# Reading substitutions in a minibinder against HslV

The target is the ATP-dependent protease subunit HslV.

Target sequence: MTTIVSVRRNGKVVMGGDGQVSLGNTVMKGNAKKVRRLYHGQVLAGFAGATADAFTLFERFEQQLEKHQGHLVRAAVELAKDWRTDRSLSRLEAMLAVANKDASLIITGNGDVVEPEHGLIAMGSGGGFAQAAALALLQHNAELSAREVAETALNIAGSICVFTNQNLTIEELDSAV

Starting binder sequence: SDEEEEDERDYQEILAYAPEVYEQLLRKHPLRTQRRKRRALRRFLRFIFEFFDFDNERVYRRVLRAMARRFGVRLN

Co-folded model of the target and the binder:
């Protein structure tokens, strides 16, 4: 029910998401802000999964960020550990994308913390469509900004994936890498 | 007024969605004390308001009171 993309290029990291939210089989909202700024605006976070799970994971991740003074990898590893061992979070088909100036990570309920190649994150129902589009743009168009790549990839995913709309939220940080 | 009509639409939209999501959350994370119930509900509703881009304290207070009644939360 969601597509999240993060692109790192030319001193910027962006994270974008569509706006479609469903409750069961019913579309409830088309303009949700699926990408949030955490830790004093220094961390971008996007979520694919149910809204109740998003609330829990964002709350716990922000707690880990505060505990570890904004150290993204440490906070992500601790969240993944808690997620794996907490029976109330087991069986989630959710994923959390996080990025700061130094790194882009995907966190899963299986205890995985993955740093994707080239800082490209694409996840959720339309993630495969967005990934293919973003890779093609990154490989063959040096003129597009990180924001333009992310926006185009999300719009392409929205034109193909019935669970992805084109009402986008895109957030941006300066990239140290 | 136009403001009152907009408030009512926002209120009804949030109440069509938020209680069902909060029930799902509580099934996974039951709460035992009123202090924990109040904290969780307020934090949940601030999240919902931010997630759906609602910025209206009048509507927030109405939703908070309605949700507190529905879920047995004492606000004071």
């Amino acid at each position: 029910m969601t597509t999240i993309v993060s692109v790192r290029r030319n001193g910027k990291v962006v994270m974008g998401g569509d706006g479609q939210v469903s409750l069961g089989n019913t579309v409830m909202k088309g303009n949700a802000k699926k990408v949030r700024r955490l830790y004093h605006g220094q961390v971008l976070a996007g979520f694919a999964g149910a809204t109740a799970d998003a609330f829990t994971l964002f709350e716990r991740f922000e707690q880990q960020l505060e505990k570890h003074q904004g150290h993204l990898v440490r906070a992500a590893v601790e969240l993944a550990k808690d997620w794996r061992t907490d029976r109330s979070l087991s069986r989630l088909e959710a994923m959390l994308a996080v990025a700061n100036k130094d790194a882009s990570l995907i966190i899963t309920g299986n205890g995985d913390v993955v740093e994707p190649e080239h800082g490209l994150i694409a996840m959720g129902s339309g993630g495969g469509f967005a990934q293919a589009a973003a890779l093609a743009l990154l490989q063959h168009n040096a003129e597009l900004s990180a924001r333009e790549v992310a926006e185009t990839a999300l719009n392409i995913a929205g034109s193909i994936c019935v669970f992805t709309n084109q009402n986008l939220t895109i957030e941006e940080l300066d990239s140290a890498v | 007024s136009d403001e009152e009509e907009e408030d009512e639409r926002d209120y009804q939209e949030i109440l069509a969605y938020a209680p069902e999501v909060y029930e799902q959350l509580l099934r996974k994370h039951p709460l035992r004390t009123q202090r924990r119930k109040r904290r969780a509900l307020r934090r949940f509703l601030r999240f919902i308001f931010e997630f759906f881009d609602f910025d209206n304290e009048r509507v927030y207070r109405r939703v908070l009171r309605a949700m507190a009644r529905r879920f047995g939360v004492r606000l004071n």

All structures and binding outcomes here are predictions from modelled complexes, not measurements.

## Round 1: Phe47Ile

How does the binder's Phe47Ile variant compare with the starting design, our first reference? Its predicted affinity falls far short.

Binder Phe47, on helix 2, rests against target Arg36, Ala54, Phe55 and Phe58. With isoleucine, the binder cannot be placed reliably. A shorter, branched side chain may be unable to span this patch.

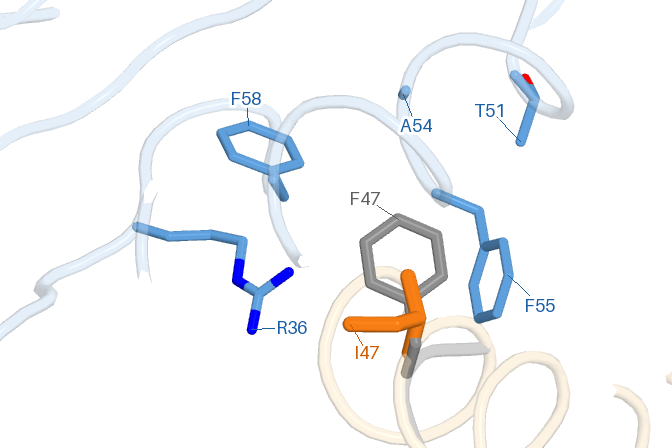
Phe47Ile near target Arg36, Ala54, Phe55 and Phe58, with the old side chain gray, the new one orange and target residues blue. Throughout, dashed lines are the polar contacts of just the one model drawn; a bond that most other predictions lack is treated as absent in the text.

## Round 2: Phe47Leu

True or false: would Phe47Leu boost affinity? False; predicted affinity drops sharply.

Leucine branches farther from the backbone than isoleucine, yet it too yields no dependable complex. Hydrophobicity alone seems insufficient to replace the ring's packing.

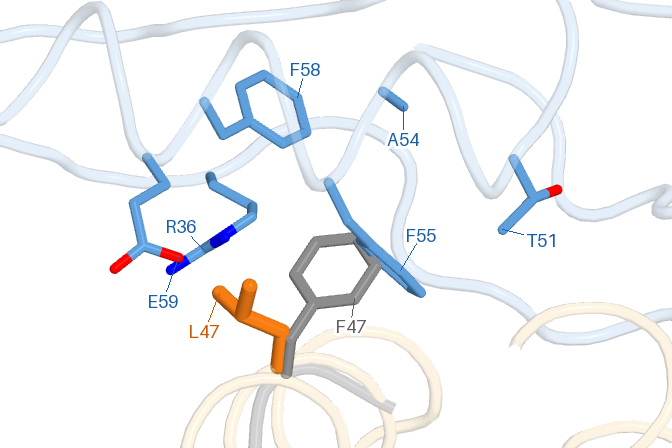
Phe47Leu beside target Arg36, Ala54, Phe55 and Phe58.

## Round 3: Lys28Leu

Could Lys28Leu strengthen binding? No, it is predicted to weaken it.

Binder Lys28, on helix 1, forms a salt bridge with target Asp53. Uncharged leucine only grazes target Ser88. Binder Leu25 gains contact with target Ala52, but apparently this cannot repay the lost charge pair.

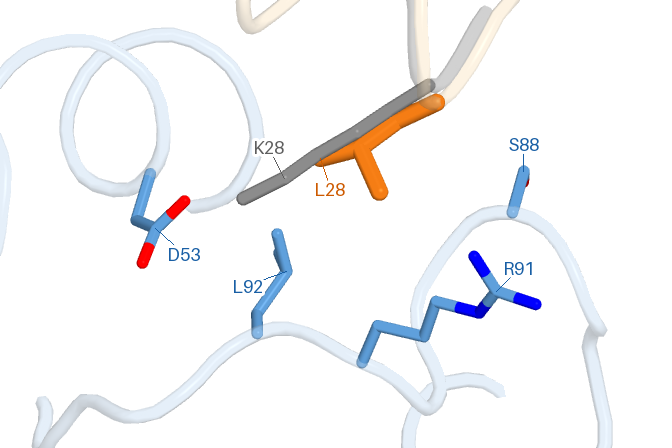
Lys28Leu with target Asp53, Ser88, Arg91 and Leu92.

## Round 4: Phe52Gln

What would Phe52Gln do to complex formation? It is predicted to disfavour it.

Binder Phe52, at the end of helix 2, lies against target Val21, Lys29 and Ala32. Glutamine leaves the binder's placement uncertain. Its polar amide probably suits these residues poorly, since even lysine offers a hydrocarbon stem for packing.

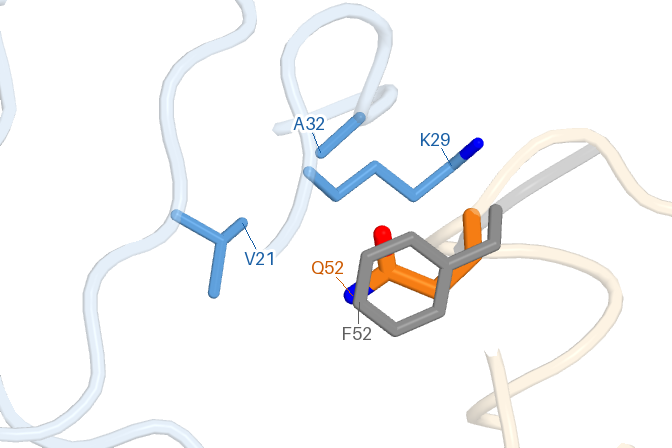
Phe52Gln near target Val21, Lys29 and Ala32.

## Round 5: Phe47Met

Should Phe47Met go forward in affinity maturation? No; it is predicted to undermine binding severely.

Methionine is long and flexible, but gives no trustworthy arrangement either. The patch around target Phe55 and Phe58 may need a broad, flat aromatic face.

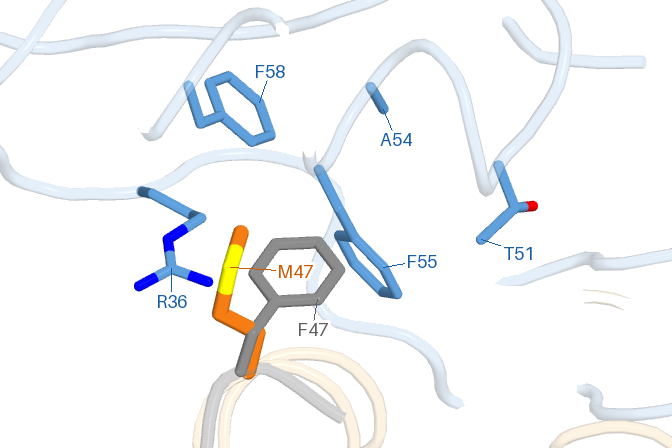
Phe47Met among target Arg36, Ala54, Phe55 and Phe58.

## Round 6: Phe44Tyr

Is binding gained or reduced with Phe44Tyr? Reduced, in the prediction.

Binder Phe44, on helix 2, sits against target Phe55, which tyrosine only brushes. Binder Val21 also loses target Thr51, and binder Phe51 loses target Val21, while binder Leu25 and Lys28 pick up target Ala52 and Ser88, respectively. The added hydroxyl may disturb a close nonpolar fit.

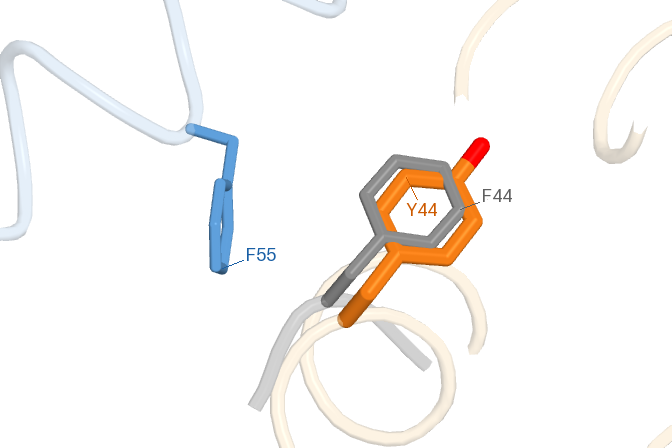
Phe44Tyr next to target Phe55.

## Round 7: Phe44Glu+Asp53Thr

How does Phe44Glu+Asp53Thr measure up to the reference? Its computed affinity is far lower.

In the reference, binder Phe44 meets target Phe55, and Asp53, in a binder loop, forms a salt bridge with target Lys33. The variant has no reliable placement. Putting charge at a nonpolar contact and removing a charge pair could both hurt, but their effects cannot be separated here.

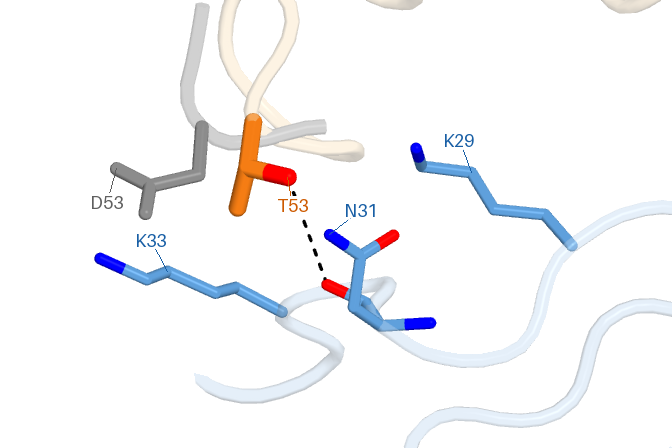
Asp53Thr with target Lys29, Asn31 and Lys33.

## Round 8: Phe51Ala

Is it true that Phe51Ala would raise affinity? No; predicted affinity goes down.

Binder Phe51, on helix 2, nestles among target Val21, Ala32, Lys33, Lys34 and Thr51. Alanine keeps the hydrogen bond between its backbone and that of target Lys33 but loses the packing, suggesting that a methyl group is too small here.

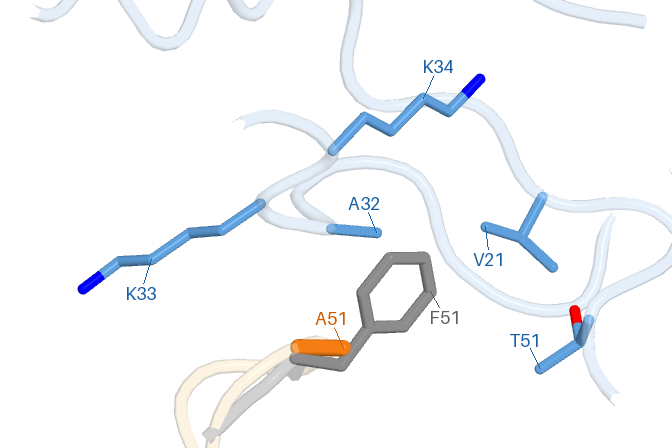
Phe51Ala among target Val21, Ala32, Lys33, Lys34 and Thr51.

## Round 9: Lys28Ser

Could Lys28Ser tighten binding? No, weaker binding is expected.

Serine trades the salt bridge with target Asp53 for a hydrogen bond to target Ser88. Other helix 1 contacts also lapse: binder Glu13 loses its salt bridge to target Lys29, and binder Glu20 and Val21 lose target Leu23 and Thr51, respectively. The new bond seems a poor exchange.

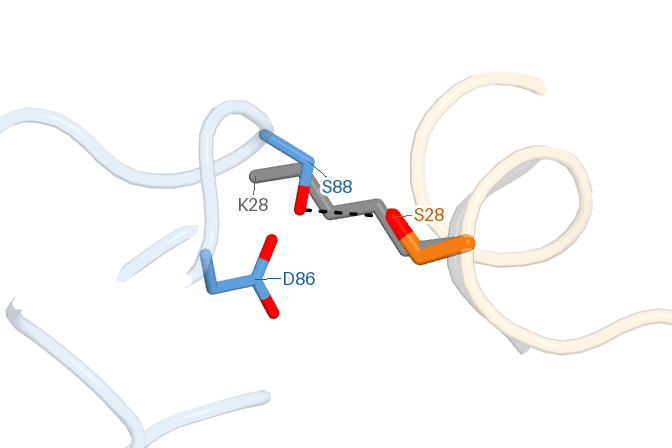
Lys28Ser near target Asp86 and Ser88, with the old binder laid onto the new pose.

## Round 10: Lys28His

What effect would you predict for Lys28His? Complex formation is computed to be less favourable.

Histidine leans on target Ser88, and binder Leu25 gains target Ala52, but the salt bridge disappears. Leucine, serine and the mostly neutral histidine share that loss, which points to the value of a positive charge reaching target Asp53.

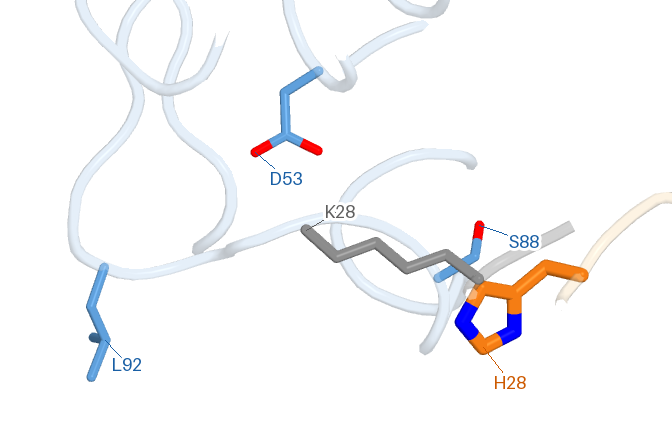
Lys28His with target Asp53, Ser88 and Leu92.

## Round 11: Glu20Gln

Does Glu20Gln belong in affinity maturation? It is optional; predicted binding is about the same.

Binder Glu20, on helix 1, lies against target Leu23, and glutamine makes only faint contact there. The charge appears to matter little. The starting design remains the reference.

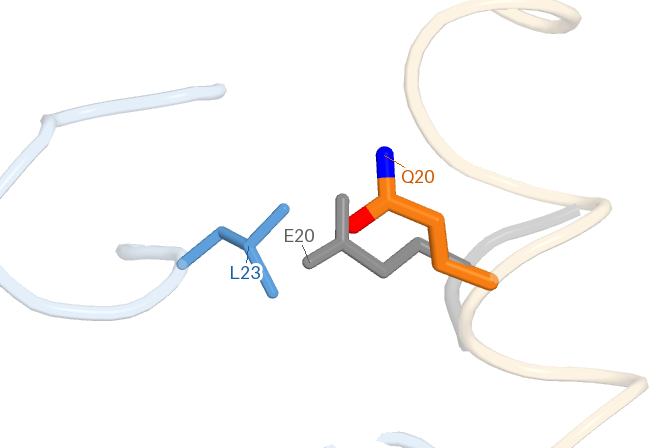
Glu20Gln beside target Leu23.

## Round 12: Glu20Val+Glu50Ala

Is binding gained or reduced with Glu20Val+Glu50Ala? Gained, according to the prediction.

Valine keeps the contact with target Leu23, offering it a nonpolar partner. On helix 2, binder Glu50 had a salt bridge with target Arg36, whereas alanine merely skims target Lys33 and Arg36. That bridge seems dispensable in this combination, but neither substitution can be credited alone. Both carry forward into the new reference.

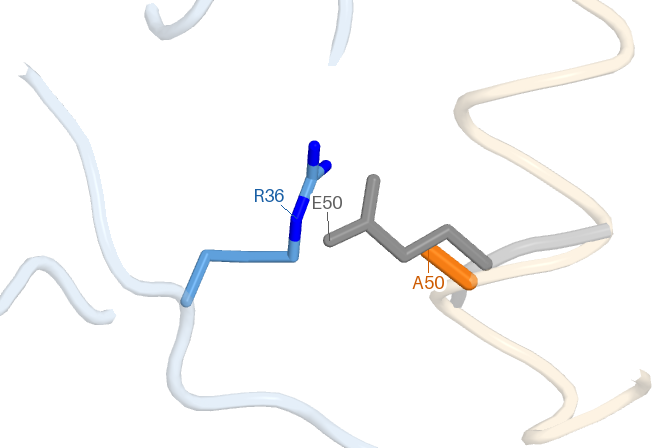
Glu50Ala next to target Arg36.

## Round 13: Phe47Met

How does Phe47Met compare with this updated reference? It falls far short in predicted affinity.

As in round 5, giving up the ring's contacts with target Arg36, Ala54, Phe55 and Phe58 leaves no convincing complex. The preference for phenylalanine holds in both backgrounds.

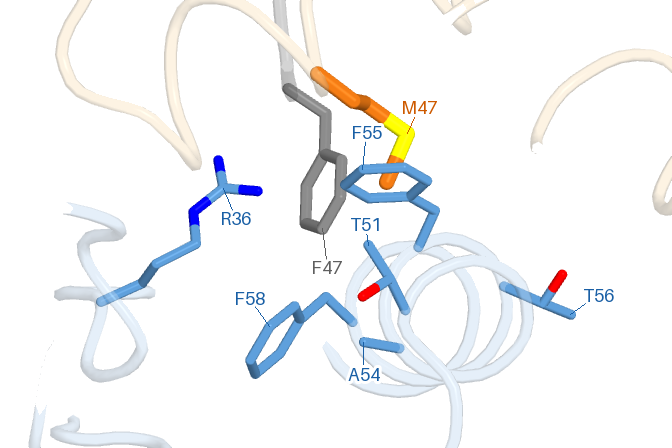
Phe47Met with target Arg36, Ala54, Phe55, Thr56 and Phe58.

## Round 14: Glu13Met

True or false: would Glu13Met increase affinity? True; predicted affinity goes up.

Binder Glu13, on helix 1, forms a salt bridge with target Lys29, whereas methionine lightly touches target Met28. Binder Phe47 gains the target's own Phe47 and loses target Ala54. Binder Tyr17 and Phe51 lose their packing against target Thr51 and Lys33, respectively. These contacts do not readily explain the improvement. Glu13Met joins the reference.

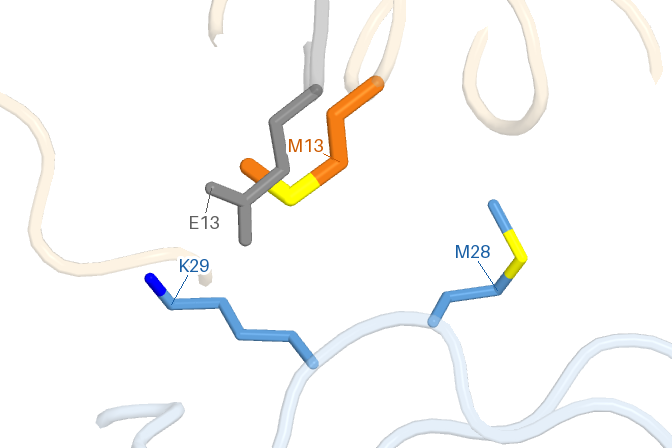
Glu13Met near target Met28 and Lys29.

## Round 15: Phe51Leu

Could Phe51Leu boost binding? Yes, the predicted gain is large.

Leucine retains the ring's contacts with target Val21, Ala32 and Phe47, keeps the backbone hydrogen bond to target Lys33, and adds target Lys34. Binder Tyr17 and Arg43 regain packing against target Thr51 and Phe55, respectively. Leucine may fit more comfortably than phenylalanine while supplying bulk that alanine lacks, although alanine was tried in the starting background. Phe51Leu is kept.

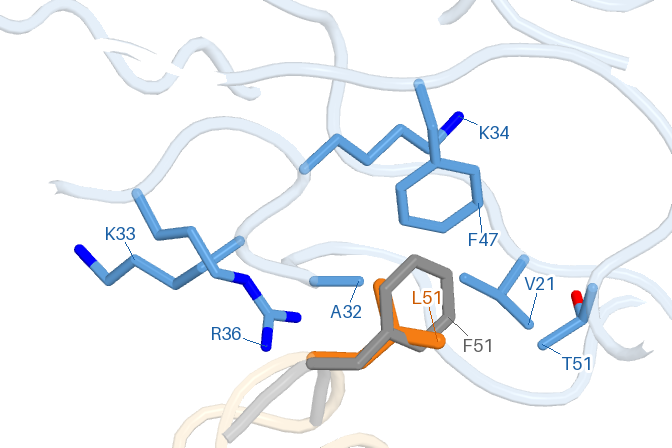
Phe51Leu among target Val21, Ala32, Lys33, Lys34 and Phe47.

## What HslV asks of a binder

The best design overall carries Glu13Met+Glu20Val+Glu50Ala+Phe51Leu. It is predicted to bind far better than the start, and its interface is modelled with confidence.

Final binder sequence: SDEEEEDERDYQMILAYAPVVYEQLLRKHPLRTQRRKRRALRRFLRFIFALFDFDNERVYRRVLRAMARRFGVRLN

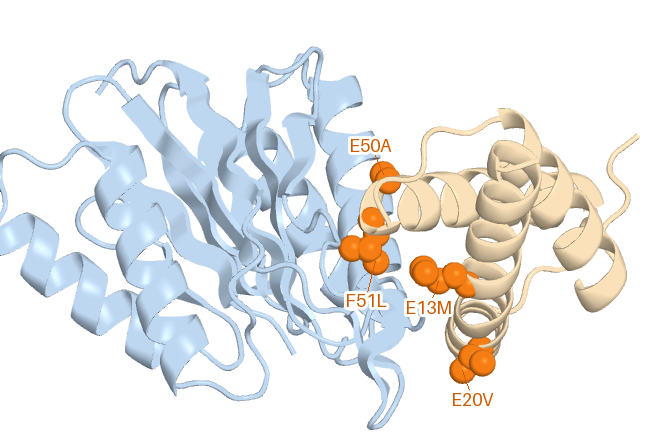
The whole final complex, with the target pale blue, the binder pale orange and side chains that differ from the start as orange spheres.

The predictions favour a nonpolar face on binder helix 2. Position 47 prefers phenylalanine against target Arg36, Phe47, Phe55 and Phe58. Phenylalanine is also favoured at 44, beside target Phe55, and at 52, beside target Val21 and Lys29. At 51, medium-sized leucine does best among the residues tried.

On helix 1, the predictions favour lysine at 28, paired with target Asp53, and methionine at 13. Valine at 20 is supported only together with alanine at 50 on helix 2. Binder Tyr17, Val21, Leu25, His29 and Arg43 also line the interface, but their preferences are untested.

The predictions argue against nonaromatic replacements at binder position 47, added polarity at 44 or 52, a tiny side chain at 51, and loss of the positive charge at 28. They also favour judging salt bridges individually: the one from binder Lys28 appears worth keeping, while those from binder Glu13 and Glu50 can be given up.